A phenylalanine on one helix of the target stood out at this site: in the starting model, residues from two nanobody loops and from the framework all gathered against it. The target was a DUF1617 family protein from Bacillaceae, and the binder a 122-residue nanobody. Every structure and every effect on binding here came from a computer prediction, and none was measured.

The target sequence was: MFKIKNVYLKEAAELLFNLTLKGKQSRHRTKLVNIMSDRLKEVEEQRVKLAKEYSYVDEKGNPKEENGRFQIEDHVGFQNEVEELFNEHLVVEGEDNRIMLQTVADALLKTDEEFSGQEAQVYDYLCQQFEDAK

The nanobody began as: QVQLVESGGGLVQAGGSLRLSCAASGRISIDAVVGWFRQAPGKERDIVAAITWLRATTYYADSVKGRFTISRDNAKNTVYLQMNSLKPEDTAVYYCNAKEFNFDSYRYEHSWGQGTQVTVSS

Modelled complex:
């Protein structure tokens, strides 16, 4: 089974989305990116929920905002919850996904794209997760 | 923040067509919504069309449905607005906009282009 930590979802999906591919490789990459993006949306919604839960409350009982920013009351508690969320994994498994994962792994390993800085670390992480899924 | 540069505006007769382009300075986030707004003299800036970056889901203002088409080319970081069957009331400055929620500051951030003039003569 393929696993990826929530904290890497956005950068991994963007890296895969921006690969120049055609045919089957493009279709399978798009399928995996869509799976990652659906989980990313869930993670982002949970981060907003956590921010609201840990914010001060205004006169009407709503989470307090200033200039569009939630006013976090318990910073340590909030950070601990976000860290826990970020360390949880998306799991992609099952026979229906096996060929897709193999196709994307092969495309990623053979790409001529160059990666540096944080993007290179994300590339290395993705390659390791595909390898571990074998 | 990406920088946005519009092009393709100009003068055209009623019934004519123009294609606007909006080029971004770098990669647009998969979470972004990119779109076109317009502002006629003495009026407020109004949405015209929008497209989600990842899935290319579109939205159109009622006044342009069936005449305008928004699209994007992710490889070129570019959004297009094909404007057909133009009317004098489409005359405005057209602005490109990219919108994204920033999870470090917990606010929506907007990037705007400088605008391109579209003039439709009768």
């Amino acid at each position: 089974m393929f696993k990826i930590k929530n904290v890497y979802l956005k950068e991994a999906a963007e890296l895969l989305f921006n690969l120049t591919l055609k045919g089957k490789q493009s279709r399978h990459r798009t399928k995996l990116v869509n799976i990652m993006s659906d989980r990313l949306k869930e993670v982002e919604e949970q981060r907003v929920k956590l921010a609201k839960e840990y914010s001060y409350v205004d006169e009407k009982g709503n989470p307090k905002e200033e200039n569009g920013r939630f006013q976090i009351e318990d910073h340590v508690g909030f950070q601990n919850e976000v860290e826990e969320l970020f360390n949880e994994h998306l799991v992609v498994e099952g026979e229906d996904n096996r060929i897709m994962l193999q196709t994307v792994a092969d495309a990623l390993l053979k790409t001529d794209e160059e990666f540096s800085g944080q993007e290179a670390q994300v590339y290395d992480y993705l390659c390791q997760q595909f390898e571990d899924a074998k | 923040q990406v920088q946005l540069v519009e092009s393709g505006g100009g003068l055209v007769q009623a019934g004519g067509s123009l294609r606007l382009s909006c080029a971004a300075s770098g990669r647009i986030s998969i979470d972004a919504v990119v779109g076109w707004f317009r502002q006629a003299p003495g009026k407020e800036r109004d949405i015209v069309a929008a497209i989600t970056w990842l899935r290319a889901t579109t939205y159109y203002a009622d006044s342009v449905k069936g005449r305008f088409t928004i699209s994007r080319d992710n490889a070129k970081n570019t959004v297009y607005l094909q404007m057909n069957s133009l009317k004098p009331e489409d005359t405005a400055v057209y602005y490109c906009n990219a919108k994204e929620f920033n999870f470090d500051s917990y606010r929506y951030e907007h990037s705007w282009g400088q605008g391109t003039q579209v003039t439709v003569s009768s």

Numbering ran straight along each chain, with no antibody scheme. That phenylalanine was target F17, contacted by binder I30 in CDR1, W53 and L54 in CDR2, and framework N74. CDR3 lay against target E44, R47 and V48. Each variant was compared with the parent sequence, meaning the best design up to that point.

We began in CDR2 with L54P. The leucine had rested on target F17 and V33. The modelled interface improved, and the proline was carried forward. It kept both contacts and added target S37, although binder F103 lost a backbone hydrogen bond to target R47. A compact nonpolar ring probably suited this patch, and may also have stiffened the loop.

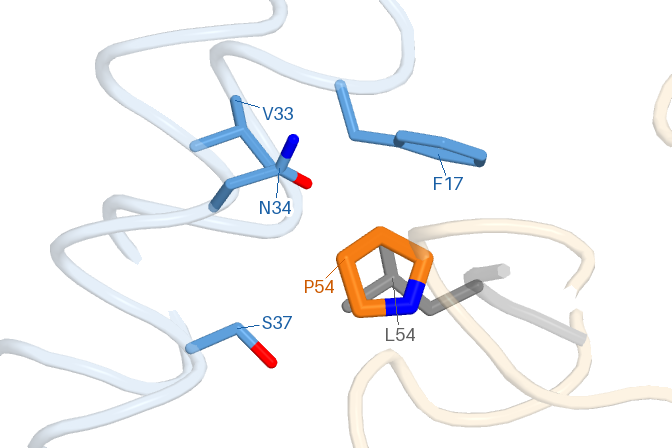
L54P beside target F17, V33, N34 and S37, with the old side chain in gray, the new one in orange and target residues in blue. Throughout, dashed lines are the polar contacts of just the one model drawn; a bond that most other predictions lack is treated as absent in the text.

I28N changed a CDR1 isoleucine that had no consistent contact with the target. Predicted binding was much weaker. The nanobody docked differently, with the asparagine hydrogen-bonding to target R69. Perhaps the isoleucine had been supporting the shape of its own loop.

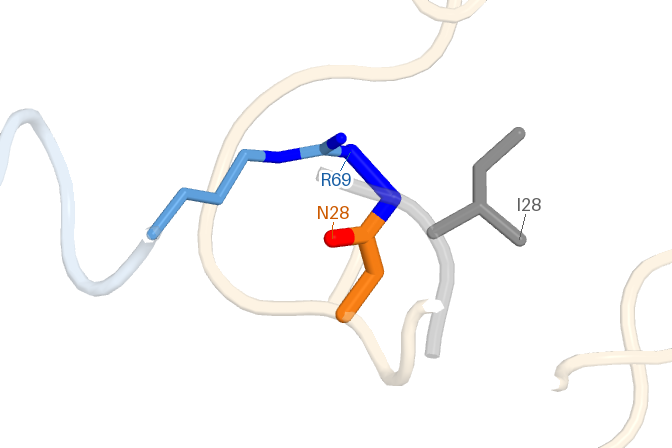
I28N and target R69, with the old binder laid onto the new pose.

P54G removed the ring that lay against target F17, V33 and S37. The change was computed to be unfavorable. Glycine only grazed F17, and CDR3 rearranged, losing contacts that included the hydrogen bond from binder Y108 to target E44. Less nonpolar surface and a looser backbone were both plausible causes.

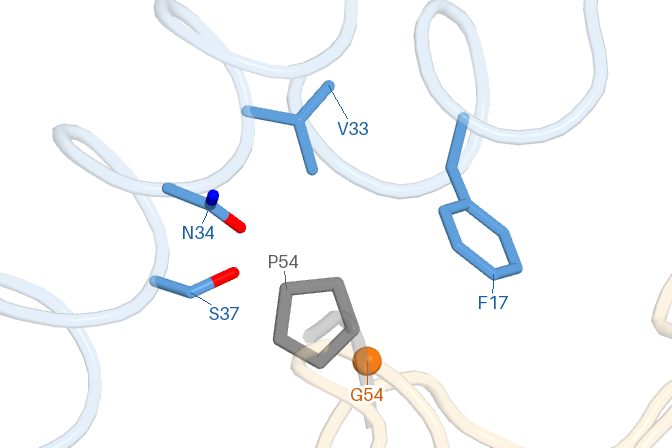
P54G with target F17, V33, N34 and S37.

With I30L, an isomer replaced the CDR1 residue that packed against target A13, E14 and F17 and hydrogen-bonded to E14 through its backbone. The modelled interface deteriorated sharply. Leucine kept all of those contacts, so they did not explain the result. Far away, binder D104 lost its backbone hydrogen bond to target R69, hinting that a different branching pattern had shifted the fit.

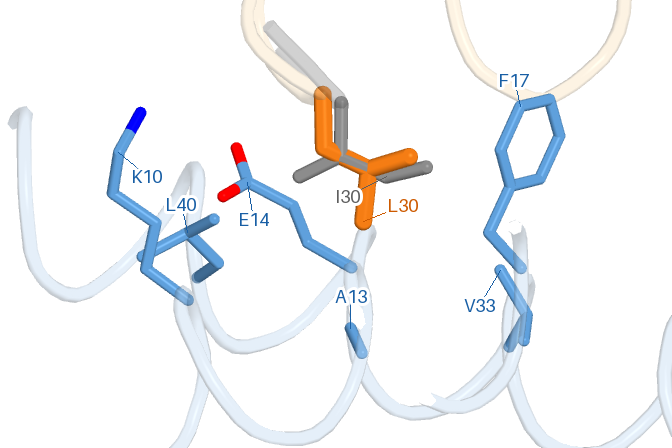
I30L among target K10, A13, E14, F17, V33 and L40.

Back in CDR2, R55I replaced an arginine that leaned on target N34 and formed a salt bridge with D38. Predicted binding fell steeply, and the model could no longer place the nanobody with confidence. Isoleucine has neither the reach nor the charge to pair with an aspartate, which was the likely trouble.

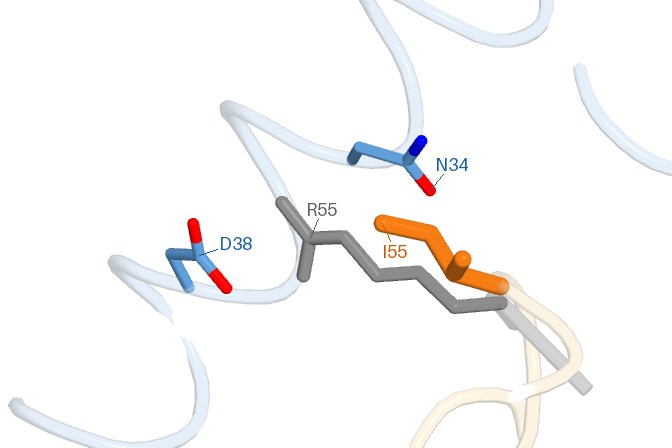
R55I with target N34 and D38.

In CDR3, Y108D exchanged a tyrosine that both touched and hydrogen-bonded to target E44. Predicted binding was essentially unchanged, so the parent sequence stayed. The aspartate made no lasting contact, and binder F101 lost target R47. However, binder F103 picked up E44 and regained its backbone bond to R47, which may have compensated.

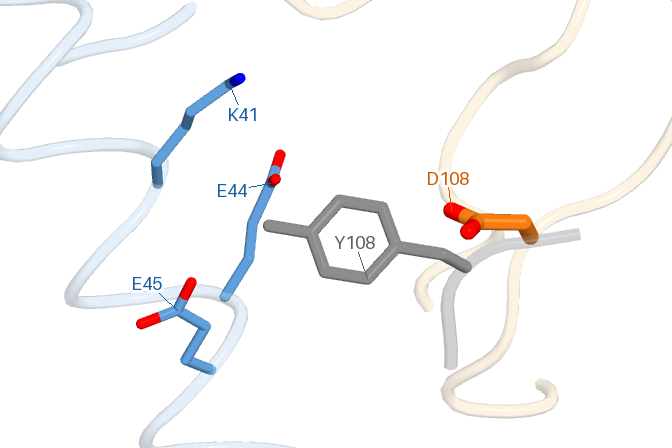
Y108D near target K41, E44 and E45.

D104F altered the CDR3 aspartate whose backbone hydrogen-bonded to target R69. This was computed to be strongly unfavorable, and no reliable pose emerged. A backbone bond can in principle survive a side-chain swap, so the small acidic residue may have been shaping the loop, or the ring may simply have been too bulky.

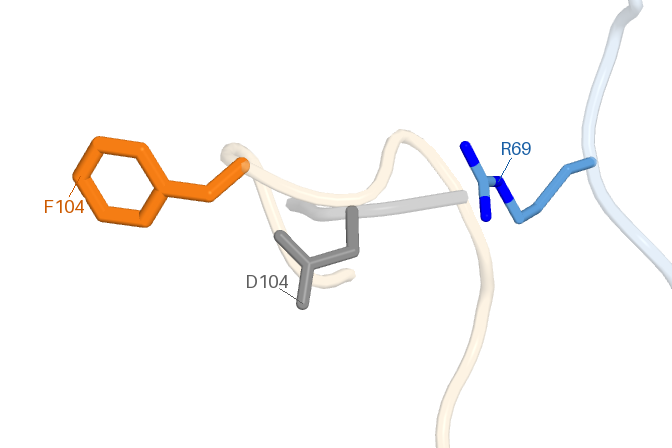
D104F with target R69.

D104Y offered a ring with a hydroxyl in place of the same aspartate, the backbone partner of target R69. The modelled interface deteriorated badly. Again the docking was uncertain. A polar tip evidently did not make up for the added bulk or the lost charge, and these two variants could not separate those explanations.

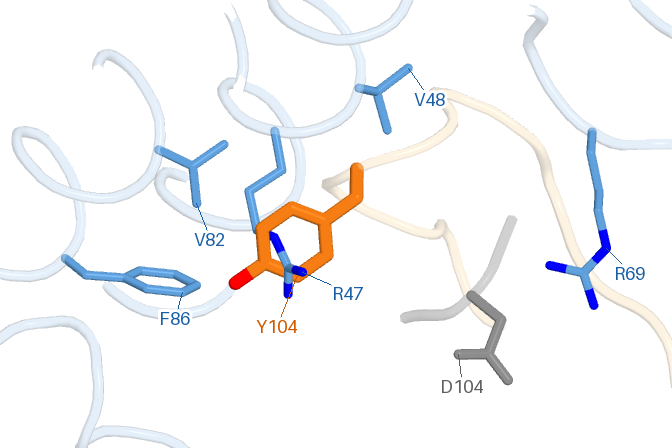
D104Y laid onto the earlier design's pose, with target R47, V48, R69, V82 and F86.

R107Q neutralized a CDR3 arginine that met a target loop, forming a salt bridge with E65 and lying against G68 and F70. The modelled interface held about level, and the arginine was retained. Glutamine hydrogen-bonded to E65 and the backbone of G68 while still touching F70. A long polar side chain seemed sufficient here, with or without charge.

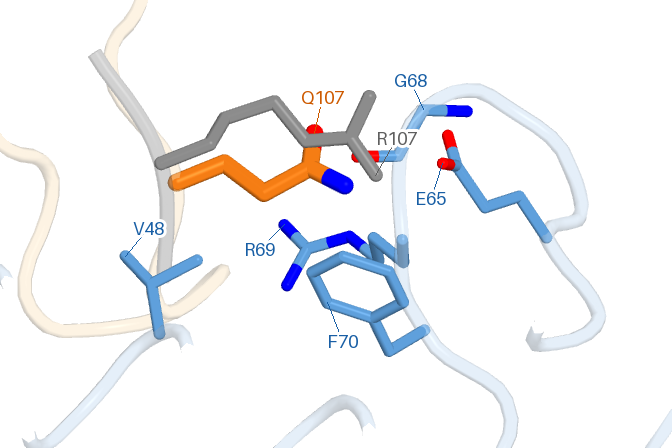
R107Q with target V48, E65, G68, R69 and F70.

D31N, in CDR1, concerned an aspartate pressed against target E44, one negative charge beside another. Predicted binding was stronger, and the mutation joined P54 in the parent sequence. The asparagine hydrogen-bonded to both the side chain and the backbone of target S37. An amide of nearly the same size presumably relieved the repulsion while supplying a hydrogen-bond donor that aspartate lacks.

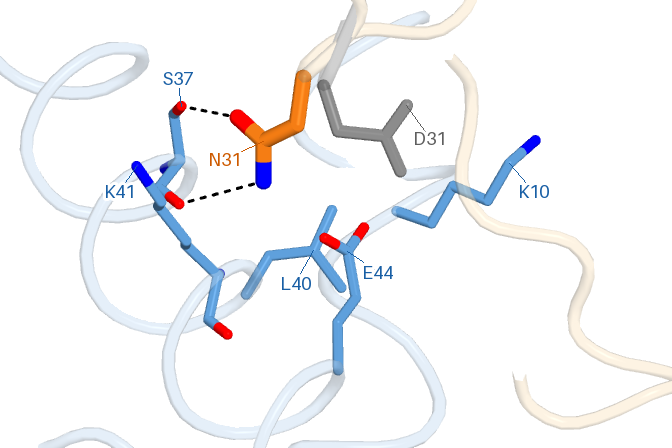
D31N among target K10, S37, L40, K41 and E44.

I28N then came up on this new background, where the isoleucine just brushed target E14. It was computed to be highly unfavorable. This time the model settled on no trustworthy pose. So slight a contact could hardly account for the loss, which again suggested a structural role within CDR1.

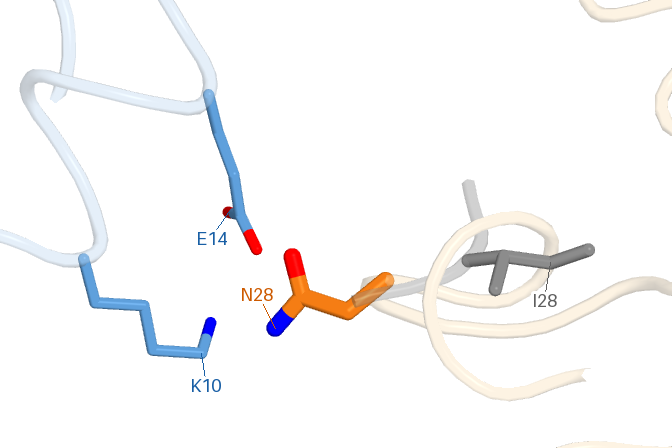
I28N laid onto the earlier design's pose, with target K10 and E14.

P54S put a small polar residue where proline had covered target F17, V33 and S37. Predicted binding weakened. Serine held on to F17 alone, and although binder I30 now reached V33, that was apparently not enough. As with glycine, the patch probably missed the ring's nonpolar surface, its rigidity, or both.

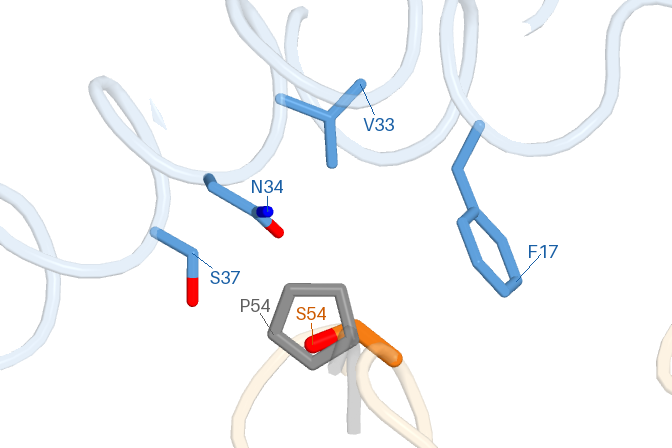
P54S with target F17, V33, N34 and S37.

I30E introduced an acid at the position nestled against target A13, E14 and F17. The modelled interface deteriorated severely, leaving no dependable pose. In the parent's arrangement, a glutamate would have sat against nonpolar surface and near the like charge of E14, and either could have been costly.

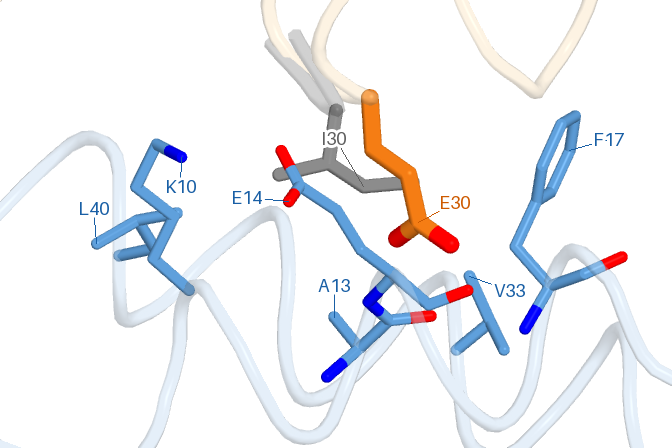
I30E laid onto the earlier design's pose, with target K10, A13, E14, F17, V33 and L40.

F101V shrank a CDR3 phenylalanine that lay across target E44 and V48. The result was much weaker predicted binding. Valine made only glancing contact with E44 and none with V48, and binder Y108 lost its hydrogen bond to E44. Being hydrophobic was apparently insufficient without the ring's reach.

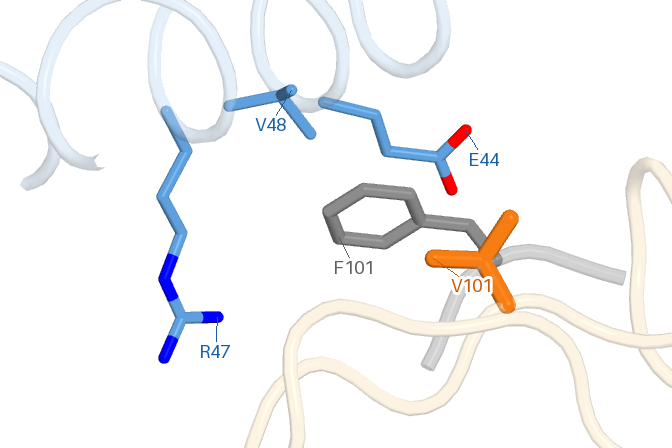
F101V with target E44, R47 and V48.

Y106N replaced another CDR3 aromatic, which contacted target R47, A51, F70 and F78. The modelled interface improved, and N106 entered the parent sequence alongside N31 and P54. Asparagine gave up F70 and F78 but stayed against R47 and A51, adding a hydrogen bond to R47. Meanwhile binder F103 left target K10 and reached F86, and Y108 packed against E44. The new bond and a resettled loop plausibly outweighed the lost aromatic contacts.

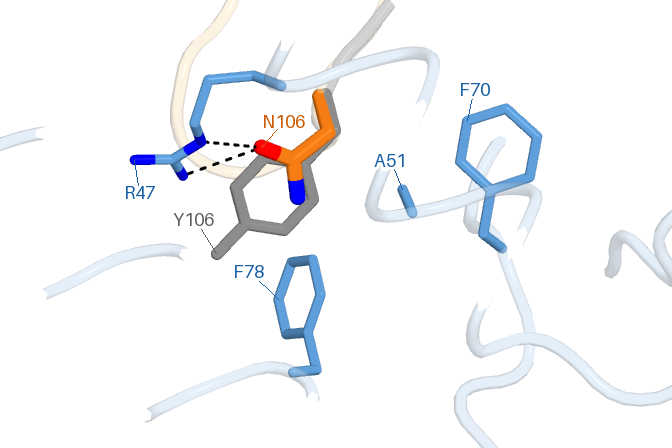
Y106N with target R47, A51, F70 and F78.

I30F enlarged the isoleucine that sat on target A13, E14 and F17. The computed effect was strongly unfavorable. The ring kept those neighbors and added V33 and L40, but the backbone hydrogen bond to E14 disappeared, and binder R27 lost both target N18 and its salt bridge with E119. The extra bulk may have displaced CDR1. Together with leucine and glutamate, this pointed to a position sensitive to exact shape.

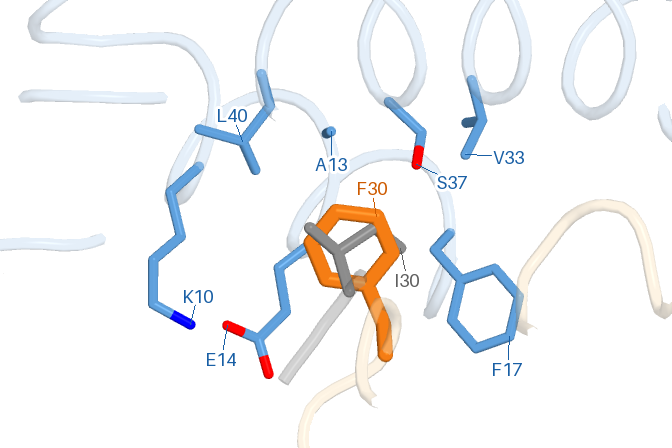
I30F among target K10, A13, E14, F17, V33, S37 and L40.

P54E brought a charge to the proline's place on target F17, V33 and S37. Predicted binding became far weaker, and the model found no convincing way to dock the nanobody. A carboxylate is expensive to bury against nonpolar residues, which could explain why it fared worse than glycine or serine.

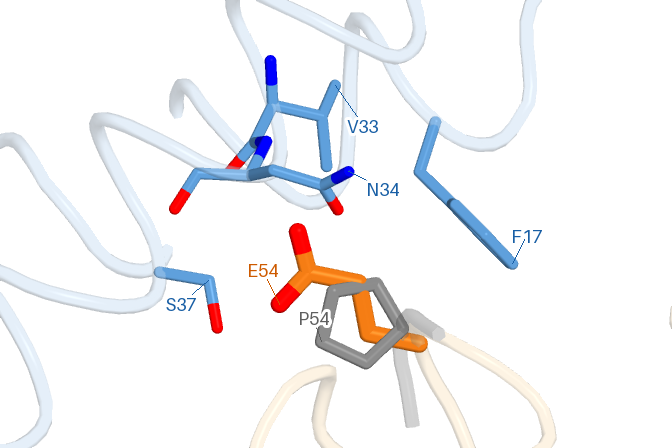
P54E laid onto the earlier design's pose, with target F17, V33, N34 and S37.

The best design overall therefore carried D31N, L54P and Y106N. Its interface was modelled with confidence, and its predicted binding was far stronger than at the start.

Its sequence was: QVQLVESGGGLVQAGGSLRLSCAASGRISINAVVGWFRQAPGKERDIVAAITWPRATTYYADSVKGRFTISRDNAKNTVYLQMNSLKPEDTAVYYCNAKEFNFDSNRYEHSWGQGTQVTVSS

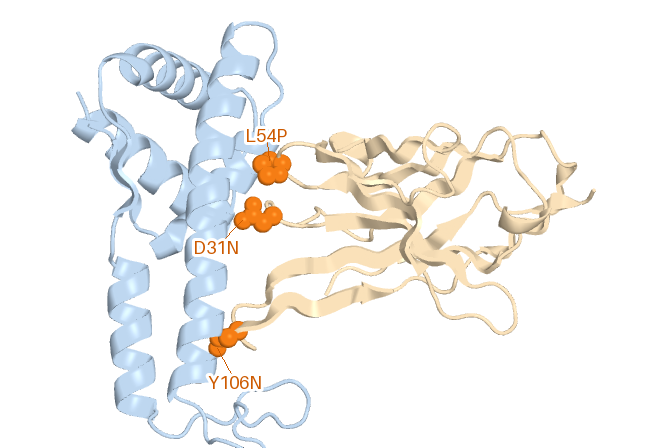
The whole final complex, with the target in pale blue, the binder in pale orange and the side chains that differ from the start as orange spheres.

So what did this target want from a binder? Around target F17, the predictions favored closely fitted nonpolar side chains: isoleucine at binder position 30 and proline at 54, accompanied by W53 and N74, which were never varied. Beside that patch, they favored a neutral amide at 31 to hydrogen-bond with target S37, and arginine at 55 to pair with D38. Binder R27, also untested, bridged to target E119.

In CDR3, the predictions favored a large ring at 101 over target E44, R47 and V48, and a small amide at 106 to bond with R47, while F103 lay against R47 and F86. Positions 107 and 108 were more forgiving, each tolerating the one substitution tried.

What the predictions disfavored was acid at binder positions 30, 31 and 54, even a subtle reshaping of I30, glycine or serine at 54, a smaller side chain at 101, and loss of the arginine at 55. They also argued against aromatics in place of D104 and asparagine in place of I28, two binder residues that seemed to matter more than their contacts suggested.